Candidate binders for a DUF2949 domain-containing protein from Acaryochloris

The target is a DUF2949 domain-containing protein from Acaryochloris, and the binder is a nanobody, a single antibody domain that reaches its target mainly through three loops, CDR1, CDR2 and CDR3.

Target sequence: MSSPSQQQLIHYLQSDLGVSEKAIDLAVRLQQPLQGPIHILLWQYGLIDIVQLGKAIEWWVNEREDVTSRG

Starting binder sequence: QVQLQESGGGSVQAGGSLTLSCAASGYTSGNLFSGWFRQAPGKENEGVAAISGTIGHITYADSVKGRFTISRDNAKDTVYLRMNSLKPEDTAIYYCASLYYDDDYGDWFDYWGQGTQVTVSS

The predicted pose of the binder on its target:
Amino acid sequence: MSSPSQQQLIHYLQSDLGVSEKAIDLAVRLQQPLQGPIHILLWQYGLIDIVQLGKAIEWWVNEREDVTSRG
Amino acid sequence: QVQLQESGGGSVQAGGSLTLSCAASGYTSGNLFSGWFRQAPGKENEGVAAISGTIGHITYADSVKGRFTISRDNAKDTVYLRMNSLKPEDTAIYYCASLYYDDDYGDWFDYWGQGTQVTVSS
Repeated sequence: MSSPSQQQLIHYLQSDLGVSEKAIDLAVRLQQPLQGPIHILLWQYGLIDIVQLGKAIEWWVNEREDVTSRG
Repeated sequence: QVQLQESGGGSVQAGGSLTLSCAASGYTSGNLFSGWFRQAPGKENEGVAAISGTIGHITYADSVKGRFTISRDNAKDTVYLRMNSLKPEDTAIYYCASLYYDDDYGDWFDYWGQGTQVTVSS
């Protein structure tokens, strides 16, 4: 079982949710392993709103299930 | 492994109030995020309210601002959603979700409740 790659998540955030490259760059620079997946960090810094967060969470869960489906 | 148990759903008339609870049990160290999501028939999941497990950052969907309040009791590992001034459009299945660090998985893992029905009649 594995999480989707951070690059896949970043592509989704930029292409589908319209998150700016500058917001992504800031979050990546601030990211530490214990701070969690980048979409949570973006949300905590106010760089995405709860609508974007909800879509990112749904994408993340769905991509993890697809990659790790052992059903 | 974390298990989430929702409670507090039910039927009320428009203008009424309900409080939802989401109690976490099992191995629960390292909560990063907790939130409430809802799904009405024929609609996509909608984020309703979220609270950071670390810094206490809180956000609400525009449709519920001023009416709903999210809070967390860390001692009980329980997240609440107080819903006031309920409207028929608030009718949905409400799900709690929380992100905990899972030692067996070796990473952050999202845990979801089974959902609780909220029905608001006019």

Residues are numbered sequentially along each chain as shown, not by an antibody scheme. Every structure and every effect on binding described here comes from a structure prediction model's scoring of the interface; nothing was measured.

The first candidate makes two changes to the starting binder, Phe33→Tyr in CDR1 and Asp110→Tyr in CDR3. This variant binds the target far better, according to the prediction, and becomes the current lead. Tyr33 packs against the same target residues as Phe33 did: Ile40, Trp43, Leu53 and Ile57. Position 110 changes more. Asp110 formed a salt bridge with the target's Arg64 and packed on Trp60 and Val61; Tyr110 gives up the salt bridge, hydrogen-bonds to His39, and packs on His39, Ile57, Trp60 and Val61. An aromatic ring probably suits this largely apolar patch better than a small charged group, though the two changes were not tested apart.

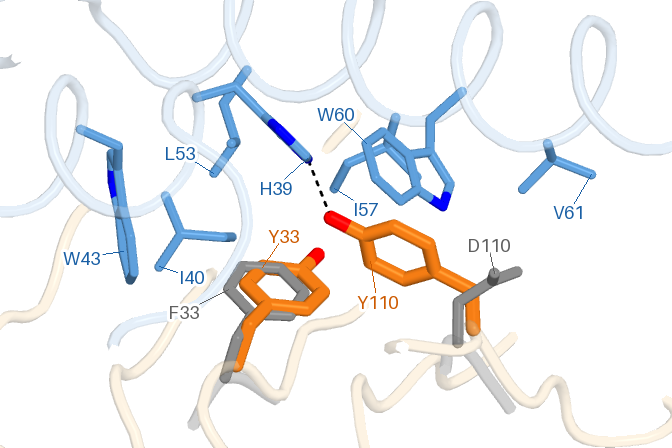
Phe33→Tyr and Asp110→Tyr beside target residues His39, Ile40, Trp43, Leu53, Ile57, Trp60 and Val61, with the old side chains gray, the new ones orange and the target's blue. Only one of the repeated predictions is pictured each time, with dashes for its possible hydrogen bonds; only those that persist from model to model count as bonds in the text.

The next candidate combines Ile51→Leu and Thr59→Arg, both in CDR2. Against the current lead, it likely loses on binding by a wide margin, so neither change is kept. Residue 51 has only marginal contact with the target's Trp43 before and after. Thr59 hydrogen-bonds to Trp43 and packs on it; Arg59 still packs there, and on Ile50, but the hydrogen bond is gone. Losing that polar contact may be part of the cost, although the pair cannot be separated.

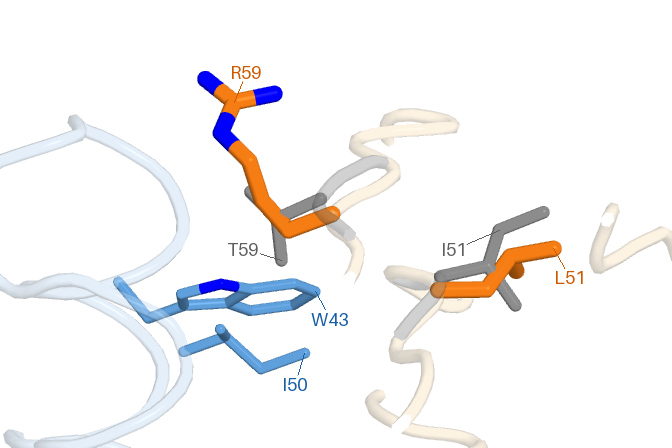
Thr59→Arg and Ile51→Leu, with target residues Trp43 and Ile50.

Ser52→Val in CDR2 and Tyr110→Ile in CDR3 come together in the following candidate. Once this variant is considered, predicted binding falls sharply relative to the current lead, which stays as it was. Ser52 had packed on the target's Trp43 and Gln44, and Tyr110 had held His39, Ile57, Trp60 and Val61. The model no longer settles on a placement for the binder, so there are no new contacts to compare. Isoleucine has neither the ring nor the hydroxyl of tyrosine, which could explain some of the loss, but Ser52→Val may contribute too.

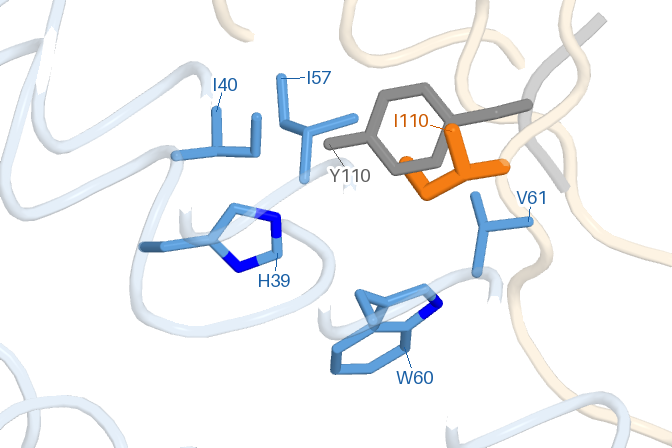
Tyr110→Ile, with target residues His39, Ile40, Ile57, Trp60 and Val61.

Now Ser52→Asp is tried alone. The calculations indicate that it is neutral toward binding, and the current lead is unchanged. Ser52 packs on the target's Trp43 and Gln44. Asp52 keeps both contacts and adds a hydrogen bond to Gln44. A small polar side chain seems to fit here with or without a charge, and the extra hydrogen bond brings no clear predicted gain.

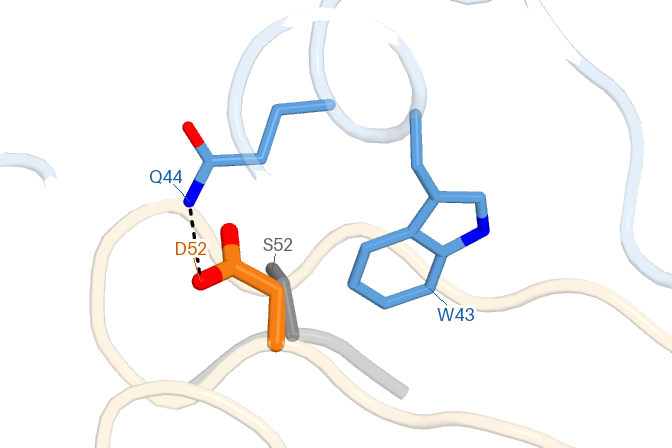
Ser52→Asp, with target residues Trp43 and Gln44.

The next candidate returns to CDR1 with a single change, Tyr33→Arg. The predicted consequence is severely weakened binding, and Tyr33 stays in the lead. Its ring lies against Ile40, Trp43, Leu53 and Ile57 of the target, a mostly greasy surface. With arginine, the predicted position of the binder becomes unreliable. The likely reason is that a charged side chain is costly to bury among apolar neighbors.

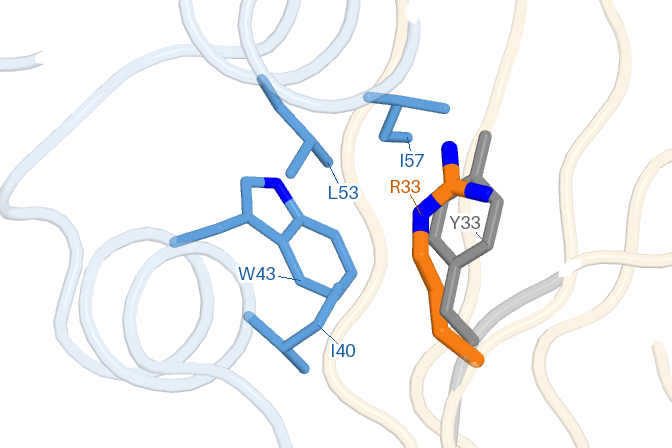
Tyr33→Arg, with target residues Ile40, Trp43, Leu53 and Ile57.

Tyr110→Val is the only change in the following candidate. The variant binds the target worse, probably, and is set aside. Tyr110 hydrogen-bonds to the target's His39 and packs on His39, Ile57, Trp60 and Val61. Val110 reaches only Ile57 and Val61. The smaller side chain, with no ring and no hydroxyl, plausibly leaves too much of this patch uncovered. Since nothing else was changed, the predicted loss belongs to this position.

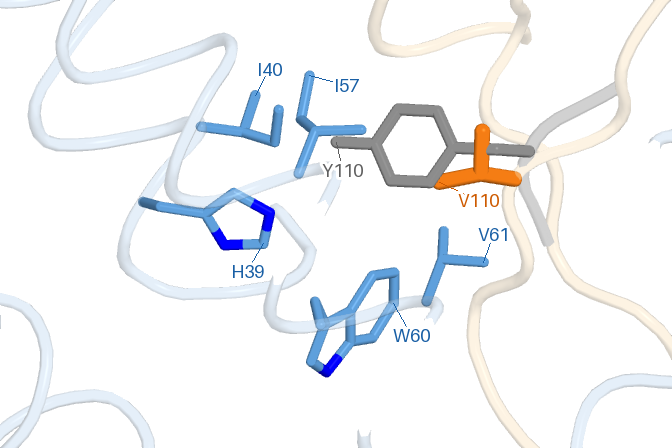
Tyr110→Val, with target residues His39, Ile40, Ile57, Trp60 and Val61.

Two CDR2 changes come next, Thr54→Val and Thr59→Ser. Against the current lead, this candidate likely ties on binding, and the lead is kept. Thr54 loses its hydrogen bond to the target's Gln44, while the binder's Ser52 gains one to the same residue. Ser59 keeps the hydrogen bond to Trp43 and the packing on it, and also touches Ile50. Serine shares threonine's hydroxyl, which may be why the swap is tolerated.

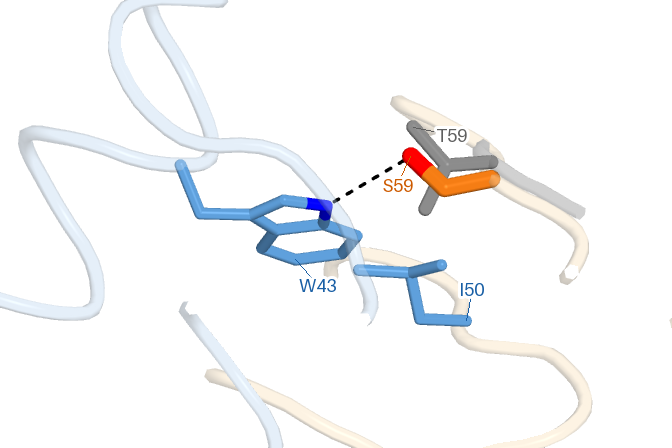
Thr59→Ser, with target residues Trp43 and Ile50.

Thr54→Val is then made by itself. Predicted binding is expected to stay level with the current lead, which again remains. Thr54 hydrogen-bonds to the target's Gln44; Val54 has no lasting contact with the target. That hydrogen bond therefore appears to add little, perhaps because other CDR2 residues already engage Gln44.

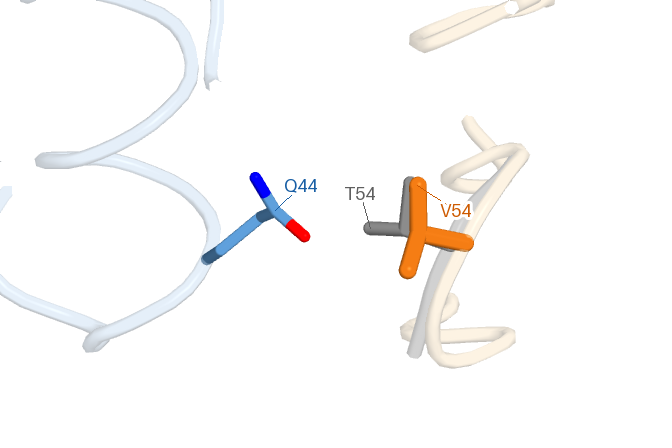
Thr54→Val, with target residue Gln44.

The next candidate pairs Ile55→Val in CDR2 with Phe109→Arg in CDR3. The calculations indicate that it favors binding to the target, and it becomes the current lead, now carrying Val55 and Arg109 along with Tyr33 and Tyr110. Val55 packs on the target's Gln44 just as Ile55 did. Phe109 had no lasting contact in the previous lead, whereas Arg109 packs on Glu65. Nearby, the binder's Tyr105 and Trp108 gain contacts with the target, while Asp107 loses a hydrogen bond to Ser3. Opposite charges on Arg109 and Glu65 could help, but the two changes were not tested separately.

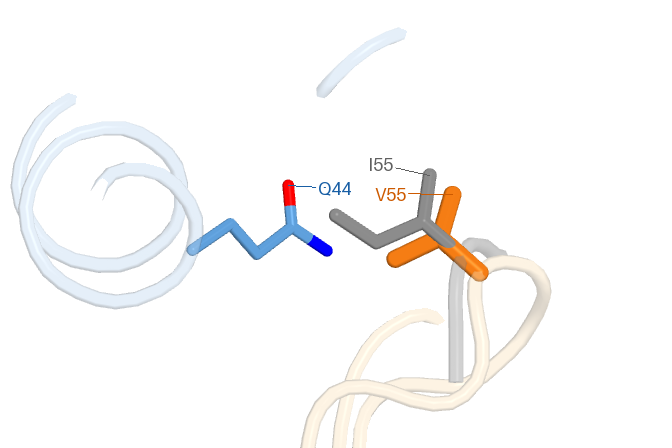
Ile55→Val, with target residue Gln44.

Tyr33→Leu and Tyr110→Ala are made together in the candidate that follows. The predicted consequence is severely weakened binding, so both tyrosines stay. In this lead, Tyr110 also makes a hydrogen bond to Glu65 through its backbone, in addition to its side-chain contacts. With both rings removed, the model finds no dependable placement. The loss of aromatic surface at two central positions is a reasonable explanation, but the share of each is unknown.

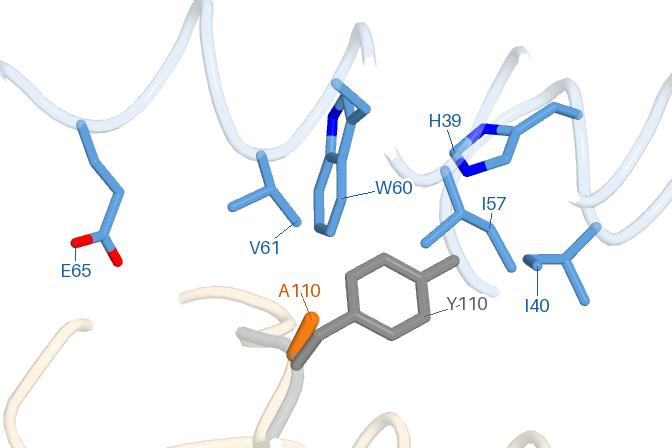
Tyr110→Ala, with target residues His39, Ile40, Ile57, Trp60, Val61 and Glu65.

Next come Thr59→Val in CDR2 and Tyr110→Trp in CDR3. This variant binds the target far worse, probably, and the current lead stands. Thr59 and Tyr110 had hydrogen-bonded to the target's Trp43 and His39 respectively, and the new placement is too uncertain to show what replaces those contacts. Tryptophan keeps an aromatic character but is larger and lacks the hydroxyl; valine lacks threonine's hydroxyl as well. Either loss could matter, and this pair cannot say which.

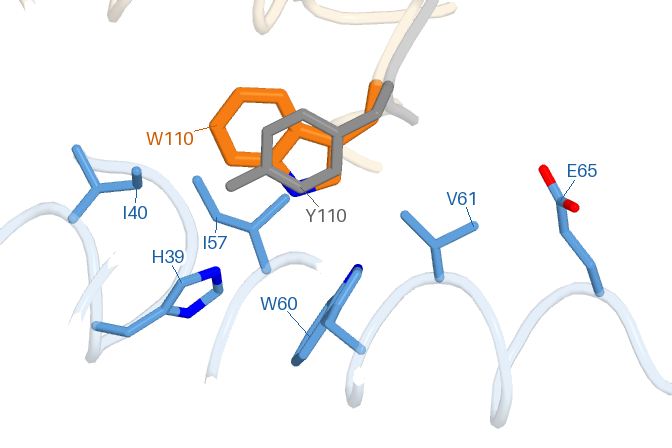
Tyr110→Trp, with target residues His39, Ile40, Ile57, Trp60, Val61 and Glu65.

Another candidate joins Tyr33→Phe, a return to the starting residue, with Trp108→Asn in CDR3. Against the current lead, it likely loses on binding, and neither change is adopted. Phe33 packs on the same four target residues as Tyr33. Trp108 packs on Gly36 and Pro37 and hydrogen-bonds to Trp60 through its backbone; Asn108 keeps only the packing on Pro37. The contacts thus point toward the smaller, polar asparagine as the weaker partner, without excluding a cost from Phe33.

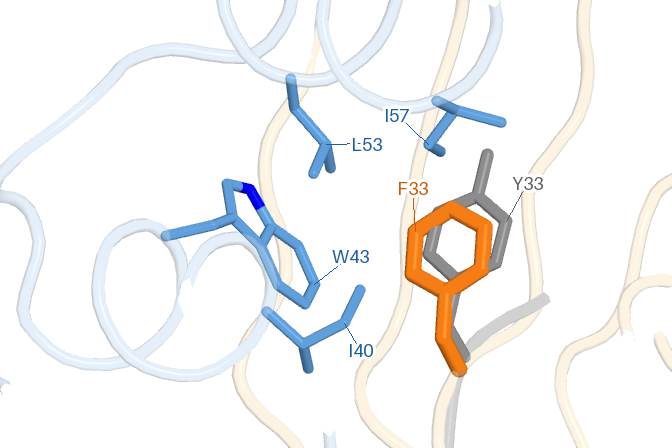
Tyr33→Phe, with target residues Ile40, Trp43, Leu53 and Ile57.

Leu32→Ala in CDR1 and Tyr110→Ala in CDR3 make up the next candidate. Predicted binding is expected to drop sharply relative to the current lead, which is retained. Residue 32 makes only light contact with the target, as leucine or as alanine. Ala110 merely grazes Trp60 and Val61, and elsewhere Tyr33 no longer packs on Trp43. The shrunken side chain at 110 is the likelier culprit, though the pairing leaves room for doubt.

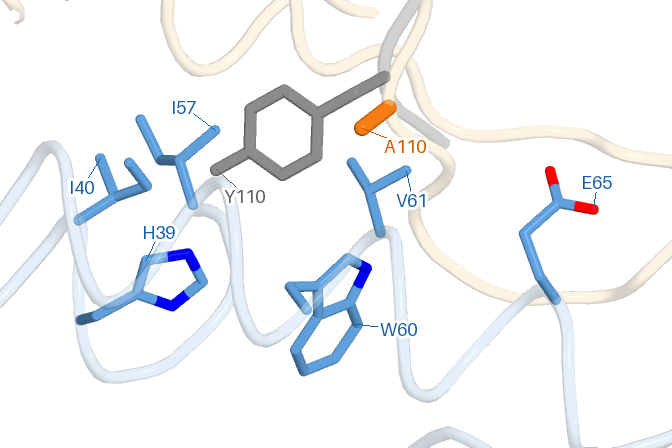
Tyr110→Ala, with target residues His39, Ile40, Ile57, Trp60, Val61 and Glu65.

Tyr33→Phe now appears with Thr59→Ile. The calculations indicate that this pair strongly disfavors binding to the target, and the lead does not change. Phe33 again keeps the packing of Tyr33. Ile59 packs on the target's Trp43, Asp49 and Ile50, more residues than Thr59 touches, but it cannot make the hydrogen bond to Trp43. That missing polar contact may outweigh the added packing, although Phe33 could share the blame.

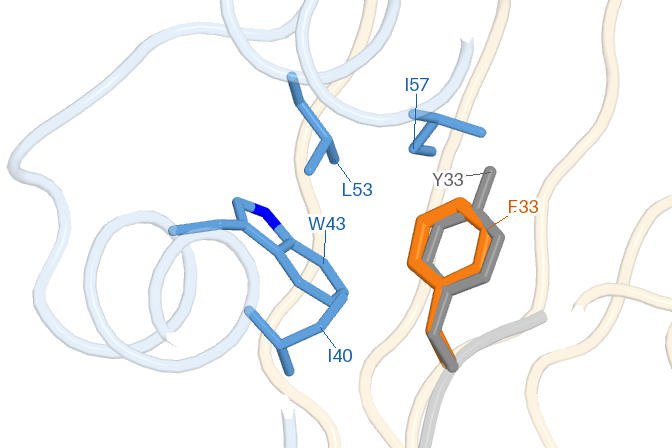
Tyr33→Phe, with target residues Ile40, Trp43, Leu53 and Ile57.

Asp104→Gly, in CDR3, is a single change. Its predicted consequence is preserved binding, and the current lead carries on with Asp104. Neither side chain has a lasting contact with the target, which fits the lack of any clear effect.

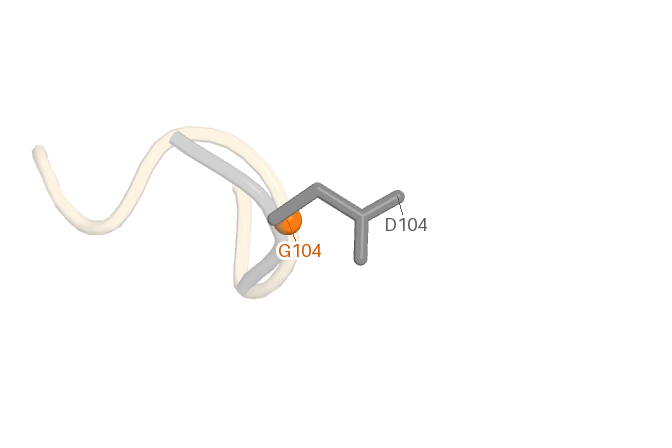
Asp104→Gly, a position with no target residue close enough to be drawn.

Leu32→Pro in CDR1 is also tried alone. The variant binds the target better, probably, and becomes the current lead. Leu32 had only light contact with the target; Pro32 packs on Gln35 and makes a hydrogen bond to Gln44 through its backbone. The binder's Ser52 and Thr54 also gain hydrogen bonds to Gln44, and Trp108 now packs on Leu34, while Tyr105 stops packing on Glu65. The firmer contacts around Gln44 may explain the predicted gain.

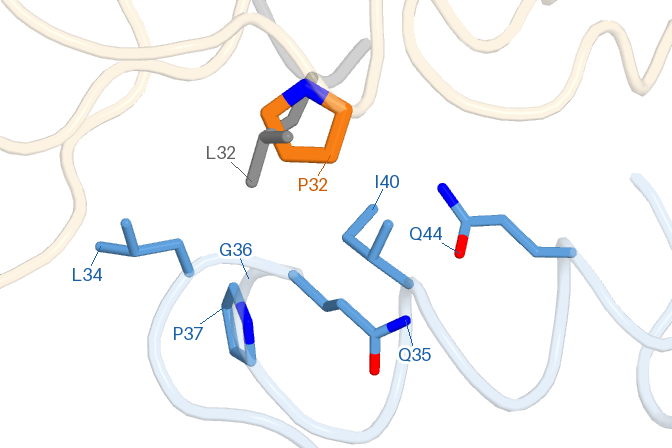
Leu32→Pro, with target residues Leu34, Gln35, Gly36, Pro37, Ile40 and Gln44.

This lead is the overall best. It differs from the starting binder by Leu32→Pro, Phe33→Tyr, Ile55→Val, Phe109→Arg and Asp110→Tyr, and is predicted to bind far better, with a confidently modelled interface.

Final binder sequence: QVQLQESGGGSVQAGGSLTLSCAASGYTSGNPYSGWFRQAPGKENEGVAAISGTVGHITYADSVKGRFTISRDNAKDTVYLRMNSLKPEDTAIYYCASLYYDDDYGDWRYYWGQGTQVTVSS

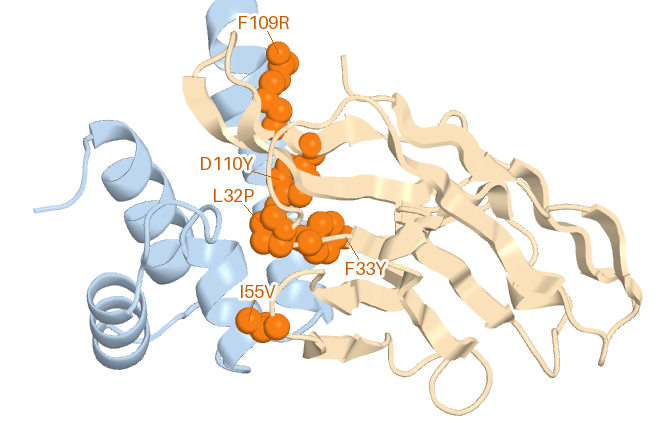
The whole final complex, with the target pale blue, the binder pale orange and the side chains that differ from the start shown as orange spheres.

For this target, the predictions favor a binder that covers the apolar surface around Ile40, Trp43, Leu53, Ile57, Trp60 and Val61 with aromatic side chains and adds a few well-placed polar contacts. Position 110 favors tyrosine: valine alone is predicted to be worse, and isoleucine, alanine and tryptophan all appear in poor pairs. Position 33 favors an aromatic residue and should not carry arginine; whether tyrosine beats phenylalanine there is unresolved. Position 59 seems to want a small side chain with a hydroxyl, since serine is tolerated in a pair while arginine, valine and isoleucine occur only in much weaker ones.

Around the edge, proline at 32 is favored, and tryptophan at 108 looks worth keeping. Arginine at 109, near Glu65, is promising but was tested only alongside Ile55→Val. Position 52 accepts serine or aspartate, position 54 accepts valine, and position 104 accepts glycine, so these offer some freedom. The main things to avoid are a charge at 33, a shortened side chain at 110 and, more tentatively, the loss of the hydroxyl at 59.